The binder covered a largely helical surface of the target, a YCII-related domain-containing protein from the Terrabacteria group, where nonpolar side chains lay among polar and acidic ones. The binder was a nanobody, numbered here sequentially along its chain. All structures and binding effects were computed predictions, and none was measured in an experiment.

Target sequence: MALFAVAITFVEDEERRLKVRPTHREYLQTLLDAGKLHESGPYTDDSGALLIYDAENEAEVKEIVANDPYTAGGVIGDTTIKEWNVVFSRMKG

Starting binder: QVQLVESGGGLVQAGGSLRLSCAASGSILSKYLTGWYRQAPGKQRELVAAIMVSGRAFYADSVKGRFTLSRDNAKNTVYLQMNSLKPEDTAVYYCNVMAYYGYWGQGTQVTVSS

At the outset, the binder's CDR1 touched target Y27, CDR2 lay along target E60 to N67, and CDR3 faced target T23 and its neighbours. Each round altered the parent sequence, meaning the best design up to that point.

## Round 1: G102S

With G102S introduced, the binder's predicted affinity rose. The CDR3 glycine had made a backbone hydrogen bond to target T23, whereas serine bonded to target E26. A hydroxyl is a good donor for a carboxylate, which probably outweighed the lost bond and the lost contact between binder L47 and target D33. S102 joined the parent sequence.

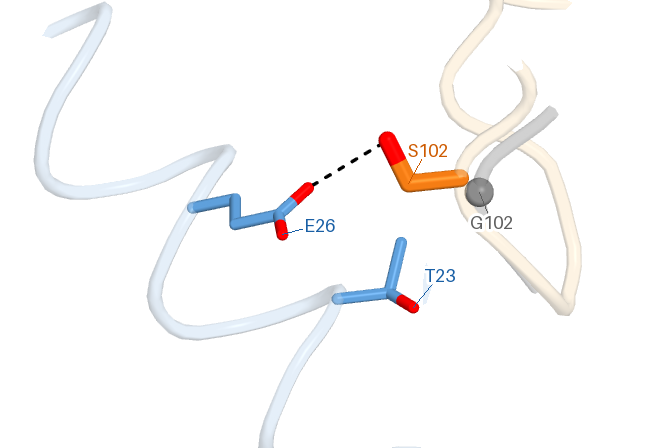
G102S beside target T23 and E26, with the old side chain gray, the new one orange and target residues blue. Dashes in these pictures mark polar contacts in a single prediction; a bond that most other predictions lack is treated as absent in the text.

## Round 2: V53T and M98H

Together, V53T and M98H were predicted to disfavor complex formation. In CDR2, threonine kept the backbone bond to target N67 but lost valine's packing there. In CDR3, histidine still lay against target E26 and Y27 and added a hydrogen bond to target T30. This round alone could not separate their effects, and neither was kept.

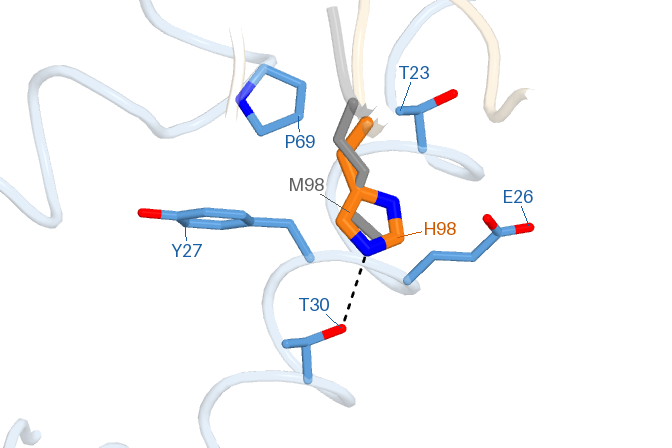
M98H with target T23, E26, Y27, T30 and P69.

## Round 3: S102A

The S102A variant was expected to bind more weakly than the parent sequence. Removing the hydroxyl broke the bond to target E26 and restored the backbone bond to target T23. This reversal supported the importance of the E26 bond, and serine stayed.

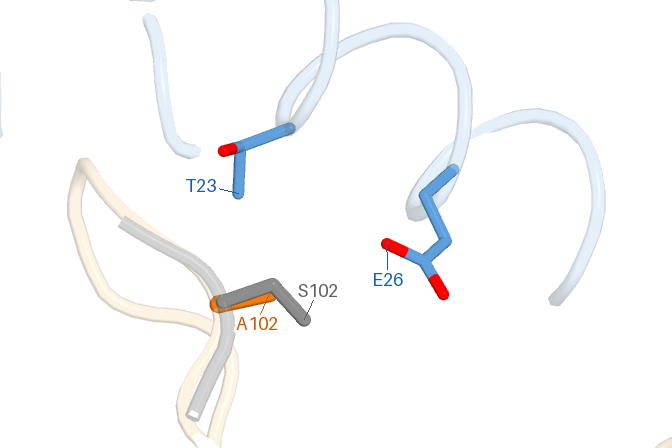
S102A with target T23 and E26.

## Round 4: L33M

L33M left the predicted affinity about level. Leucine in CDR1 had rested on target Y27, and the longer methionine also reached target T30. The extra contact brought no evident benefit, so leucine remained.

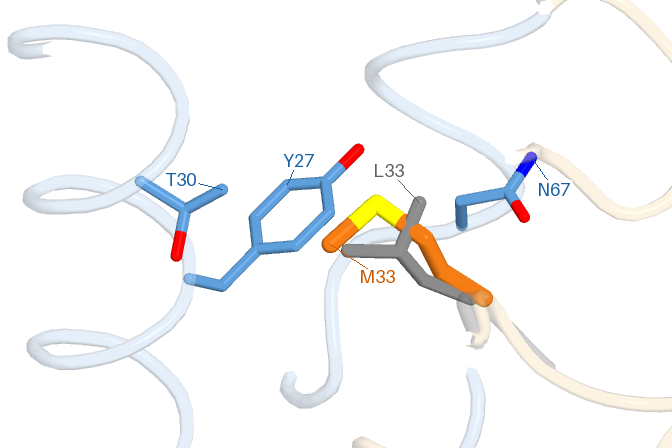
L33M with target Y27, T30 and N67.

## Round 5: V53T

According to the model, V53T alone enhanced binding. Threonine preserved valine's packing and backbone bond to target N67 and added a second hydrogen bond to it. Similar in shape to valine, it seemed to offer the amide a polar partner without disturbing the fit. T53 was adopted, and M98H became the likely liability in round 2.

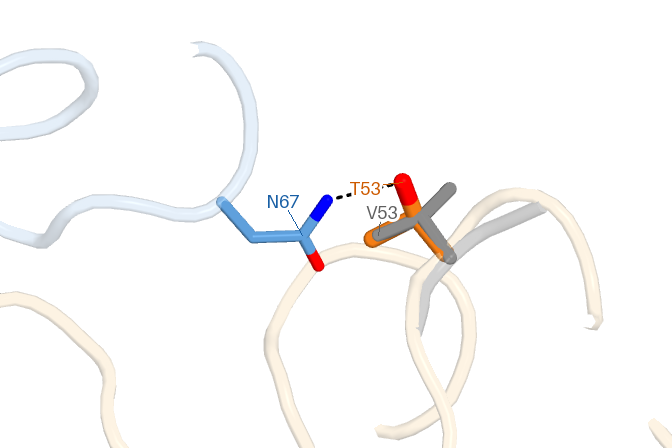
V53T with target N67.

## Round 6: M52L and A99L

With M52L and A99L, predicted binding was essentially unaffected. Leucine at CDR2 position 52 matched methionine's contacts with target E63, I64 and N67. In CDR3, A99 had only grazed target T23 and P69, while L99 leaned on target A72. Binder R56 gained a salt bridge to target E60, and binder F58 left target T30. Neither change was retained.

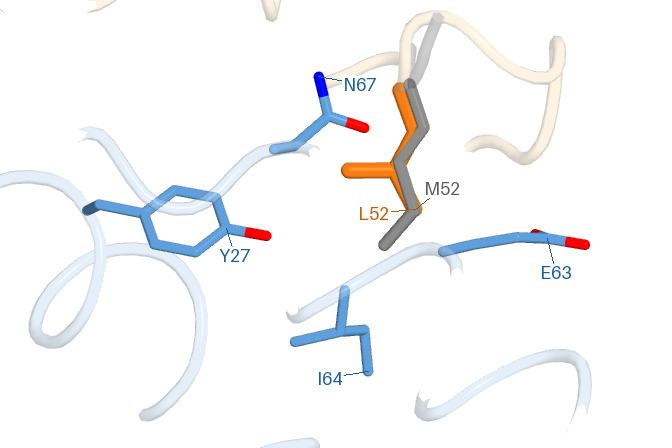
M52L with target Y27, E63, I64 and N67.

## Round 7: Y32L and R56K

Once Y32L and R56K were introduced, predicted affinity fell sharply. The CDR2 arginine had formed salt bridges with target E56 and E63 and lain against E60, but lysine bridged only E60. Arginine's broad guanidinium group plausibly served this acidic cluster better. CDR1 position 32 made little contact with either side chain, but its share of the loss was unresolved. Both changes were discarded.

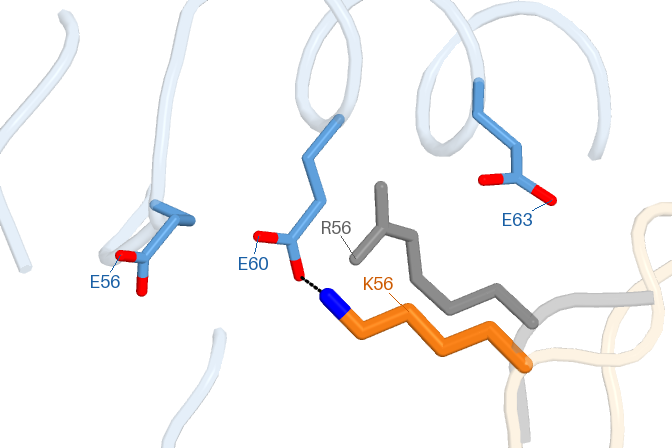
R56K with target E56, E60 and E63.

## Round 8: Y100I and Y101I

The CDR3 changes Y100I and Y101I were predicted to favor complex formation. Y100 had contacted target K19, V20 and G73. Isoleucine settled instead against target A72 and G73, keeping the backbone bond to target T23. Position 101 stayed peripheral. Compact aliphatic side chains may have suited this edge better, though neither change could be credited alone. Both entered the parent sequence.

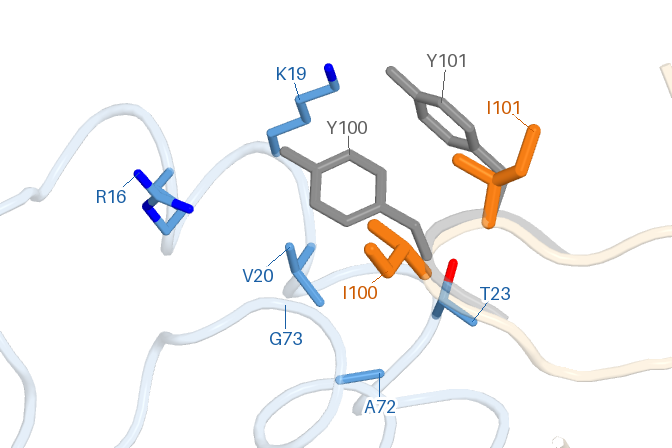
Y100I and Y101I with target R16, K19, V20, T23, A72 and G73.

## Round 9: A99L

The A99L variant was expected to hold the target less tightly. Leucine again reached target A72, and binder M98 gained contacts with target T23 and P69. These additions did not explain the decline, although crowding beside the new I100, which also touched A72, was possible. Alanine stayed.

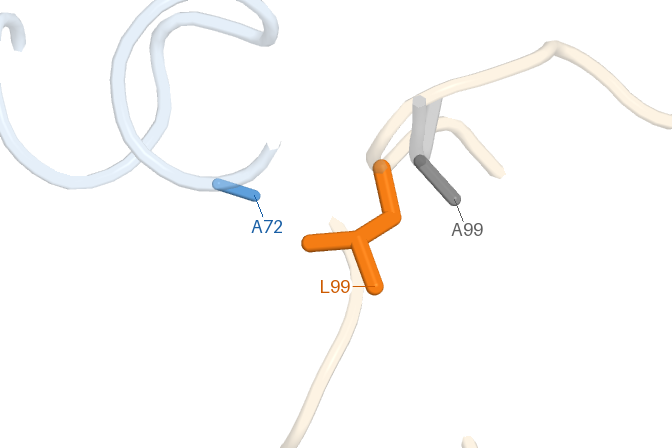
A99L with target A72.

## Round 10: M52L

M52L by itself neither raised nor lowered the computed affinity appreciably. Leucine kept methionine's contacts with target E63 and N67 but lost target I64, and binder F58 parted from target T30. Either nonpolar side chain appeared adequate, and the parent sequence stood.

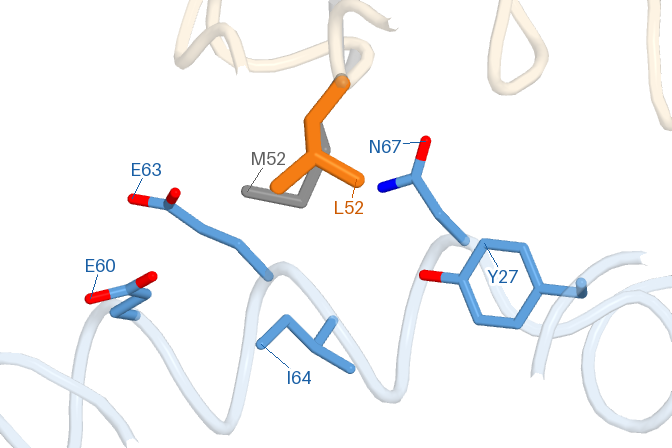
M52L with target Y27, E60, E63, I64 and N67.

## Round 11: Y32E and I100F

In the model, Y32E with I100F greatly diminished binding. Phenylalanine kept the backbone bond to target T23 but exchanged target A72 and G73 for V20. Glutamate, like tyrosine, only brushed target N67 and A72. The ring may have fitted poorly, or the negative charge may have been unwelcome near an acidic surface. Neither change was kept.

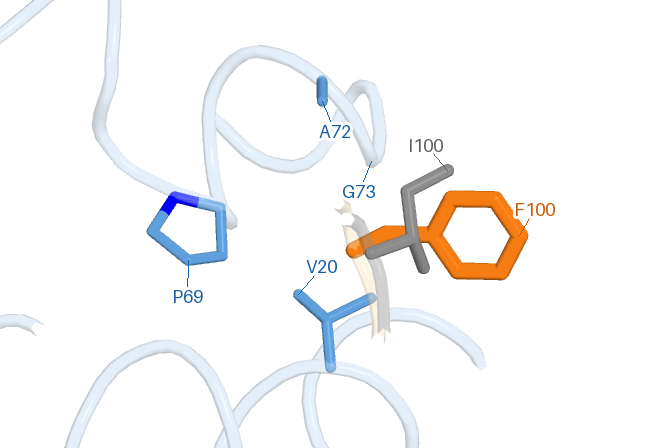
I100F with target V20, P69, A72 and G73.

## Round 12: Y32G and M52L

With Y32G and M52L, predicted binding improved. L52 behaved as in round 10, where it had been neutral on the same parent sequence, which pointed to Y32G. Glycine scarcely met the target, but its neighbour, binder L33, gained a backbone bond to target N67 and packing against target T30. Removing the ring probably let CDR1 settle more closely. Both changes were carried forward.

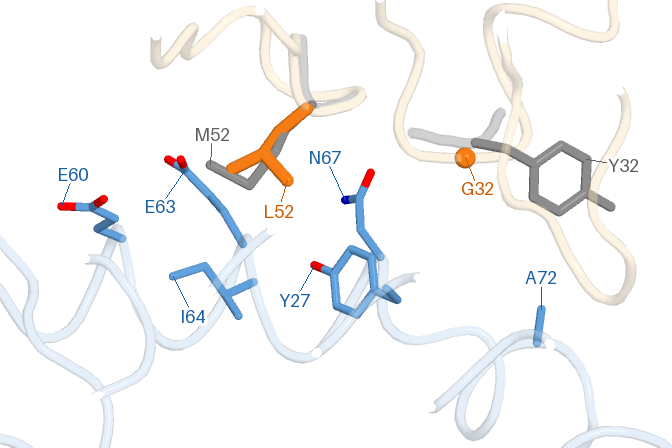
M52L and Y32G with target Y27, E60, E63, I64, N67 and A72.

## Round 13: L33M and I100G

When L33M and I100G were introduced, predicted affinity held steady. Methionine reproduced leucine's contacts with target Y27, T30 and N67. Glycine gave up the backbone bond to target T23 and the packing on target A72 and G73, suggesting that these contacts were dispensable here. The parent sequence was retained.

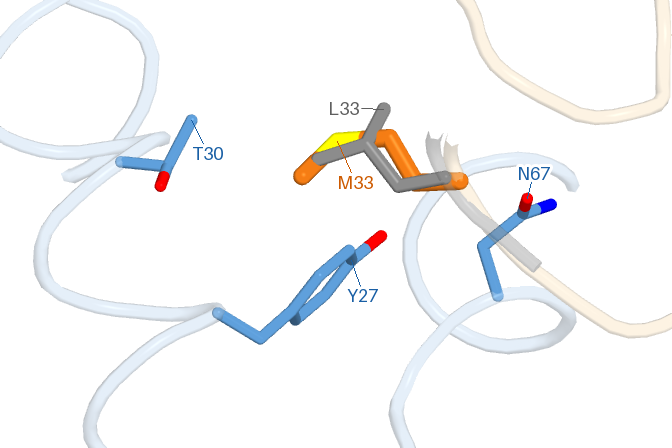
L33M with target Y27, T30 and N67.

## Round 14: A50S and I100L

A50S with I100L was predicted to leave complex formation largely unaffected. CDR2 position 50 remained at the fringe of target T30, with no bond from the new hydroxyl. L100 kept the bond to target T23 and the contact with A72, losing only G73. Neither change was adopted.

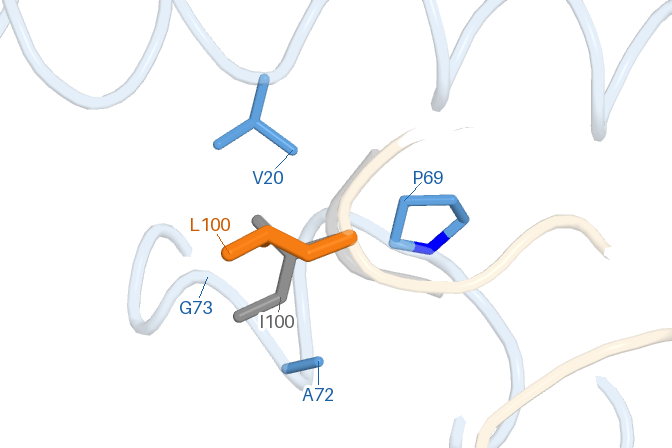
I100L with target V20, P69, A72 and G73.

## Round 15: G32A and I101V

The variant carrying G32A and I101V was expected to bind about as tightly as the parent sequence. The two positions still only skimmed target N67 and T23, respectively. Binder L33 lost target T30 but kept its backbone bond, so a methyl group at position 32 seemed tolerable. G32 and I101 remained.

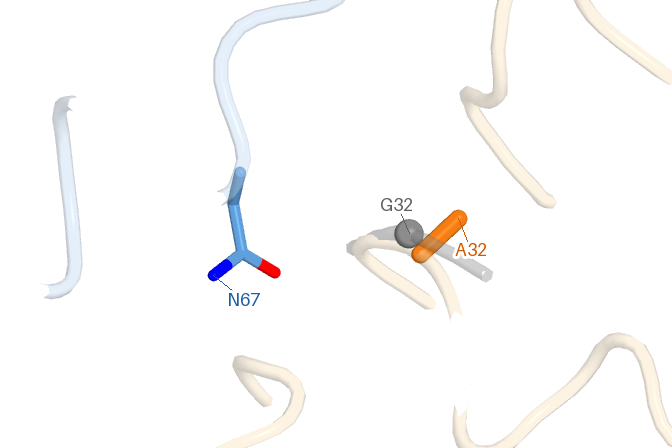
G32A with target N67.

## Round 16: M98Y and S102A

M98Y with S102A scarcely moved the predicted affinity. Alanine again lost the hydrogen bond to target E26, but tyrosine supplied one while preserving methionine's packing on target E26 and Y27. Since S102A alone had been unfavorable, the tyrosine plausibly compensated. The pair was not kept.

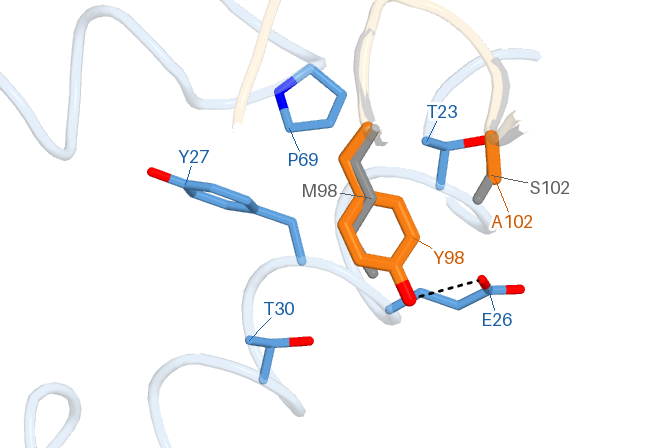
M98Y and S102A with target T23, E26, Y27, T30 and P69.

## Round 17: L33F

By the model's account, L33F had little effect on binding. Phenylalanine covered target Y27 and T30 as leucine had. The backbone bond to target N67 disappeared, perhaps offset by the larger ring or by a new contact between binder M98 and target T23. Leucine stayed.

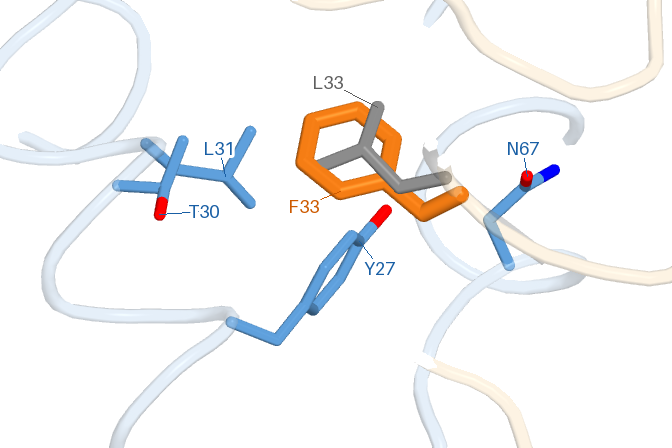
L33F with target Y27, T30, L31 and N67.

## Round 18: L33D and T53V

With L33D and T53V, predicted binding suffered severely. The model could not place this variant reliably, so its contacts were unknown. Aspartate put a charge where leucine had met target Y27 and T30, and valine removed the hydroxyl facing target N67. Valine had been tolerated earlier, making aspartate the stronger suspect, although it was never tested alone. Both changes were rejected.

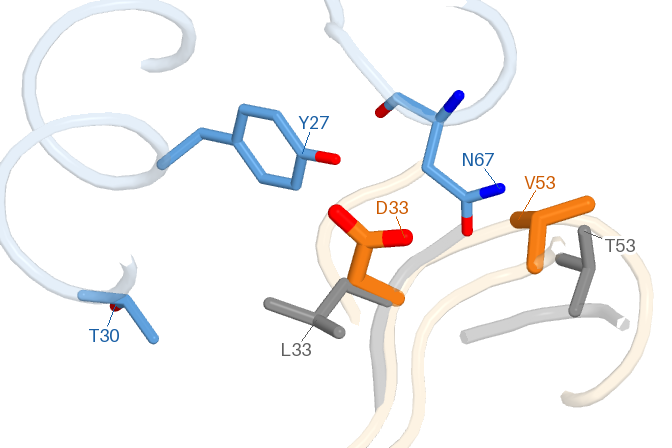
L33D and T53V laid onto the earlier design's pose, with target Y27, T30 and N67.

## The resulting design and its target

The best design came from round 12 and carried Y32G, M52L, V53T, Y100I, Y101I and G102S. It was predicted to bind far better than the starting nanobody, with a confidently modelled interface.

Final binder: QVQLVESGGGLVQAGGSLRLSCAASGSILSKGLTGWYRQAPGKQRELVAAILTSGRAFYADSVKGRFTLSRDNAKNTVYLQMNSLKPEDTAVYYCNVMAIISYWGQGTQVTVSS

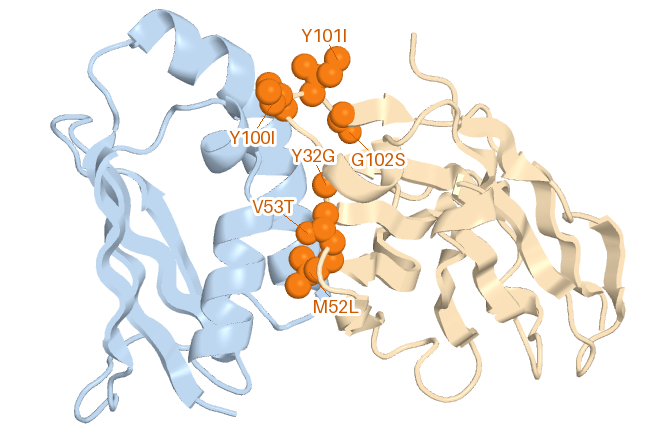
The whole final complex, with the target pale blue, the binder pale orange and side chains that differ from the start as orange spheres.

The predictions favored a nonpolar centre with well-placed polar partners around it. Target Y27 and T30 accepted leucine, methionine or phenylalanine at binder position 33, best accompanied by glycine or alanine at 32. Target N67 favored threonine at binder position 53, beside leucine or methionine at 52. Target E26 favored a hydrogen bond donor, either binder S102 or apparently Y98, while methionine at 98 provided packing. Binder R56 served the acidic cluster of target E56, E60 and E63. Binder Y37, L47, S54 and F58 completed the interface but were never varied.

Binder position 100 tolerated isoleucine, leucine or glycine. The predictions argued against leucine at 99 beside I100, histidine at 98, and leaving target E26 without a donor. Aspartate at 33, leucine or glutamate at 32, lysine at 56 and phenylalanine at 100 also warranted caution, though each appeared only alongside another change.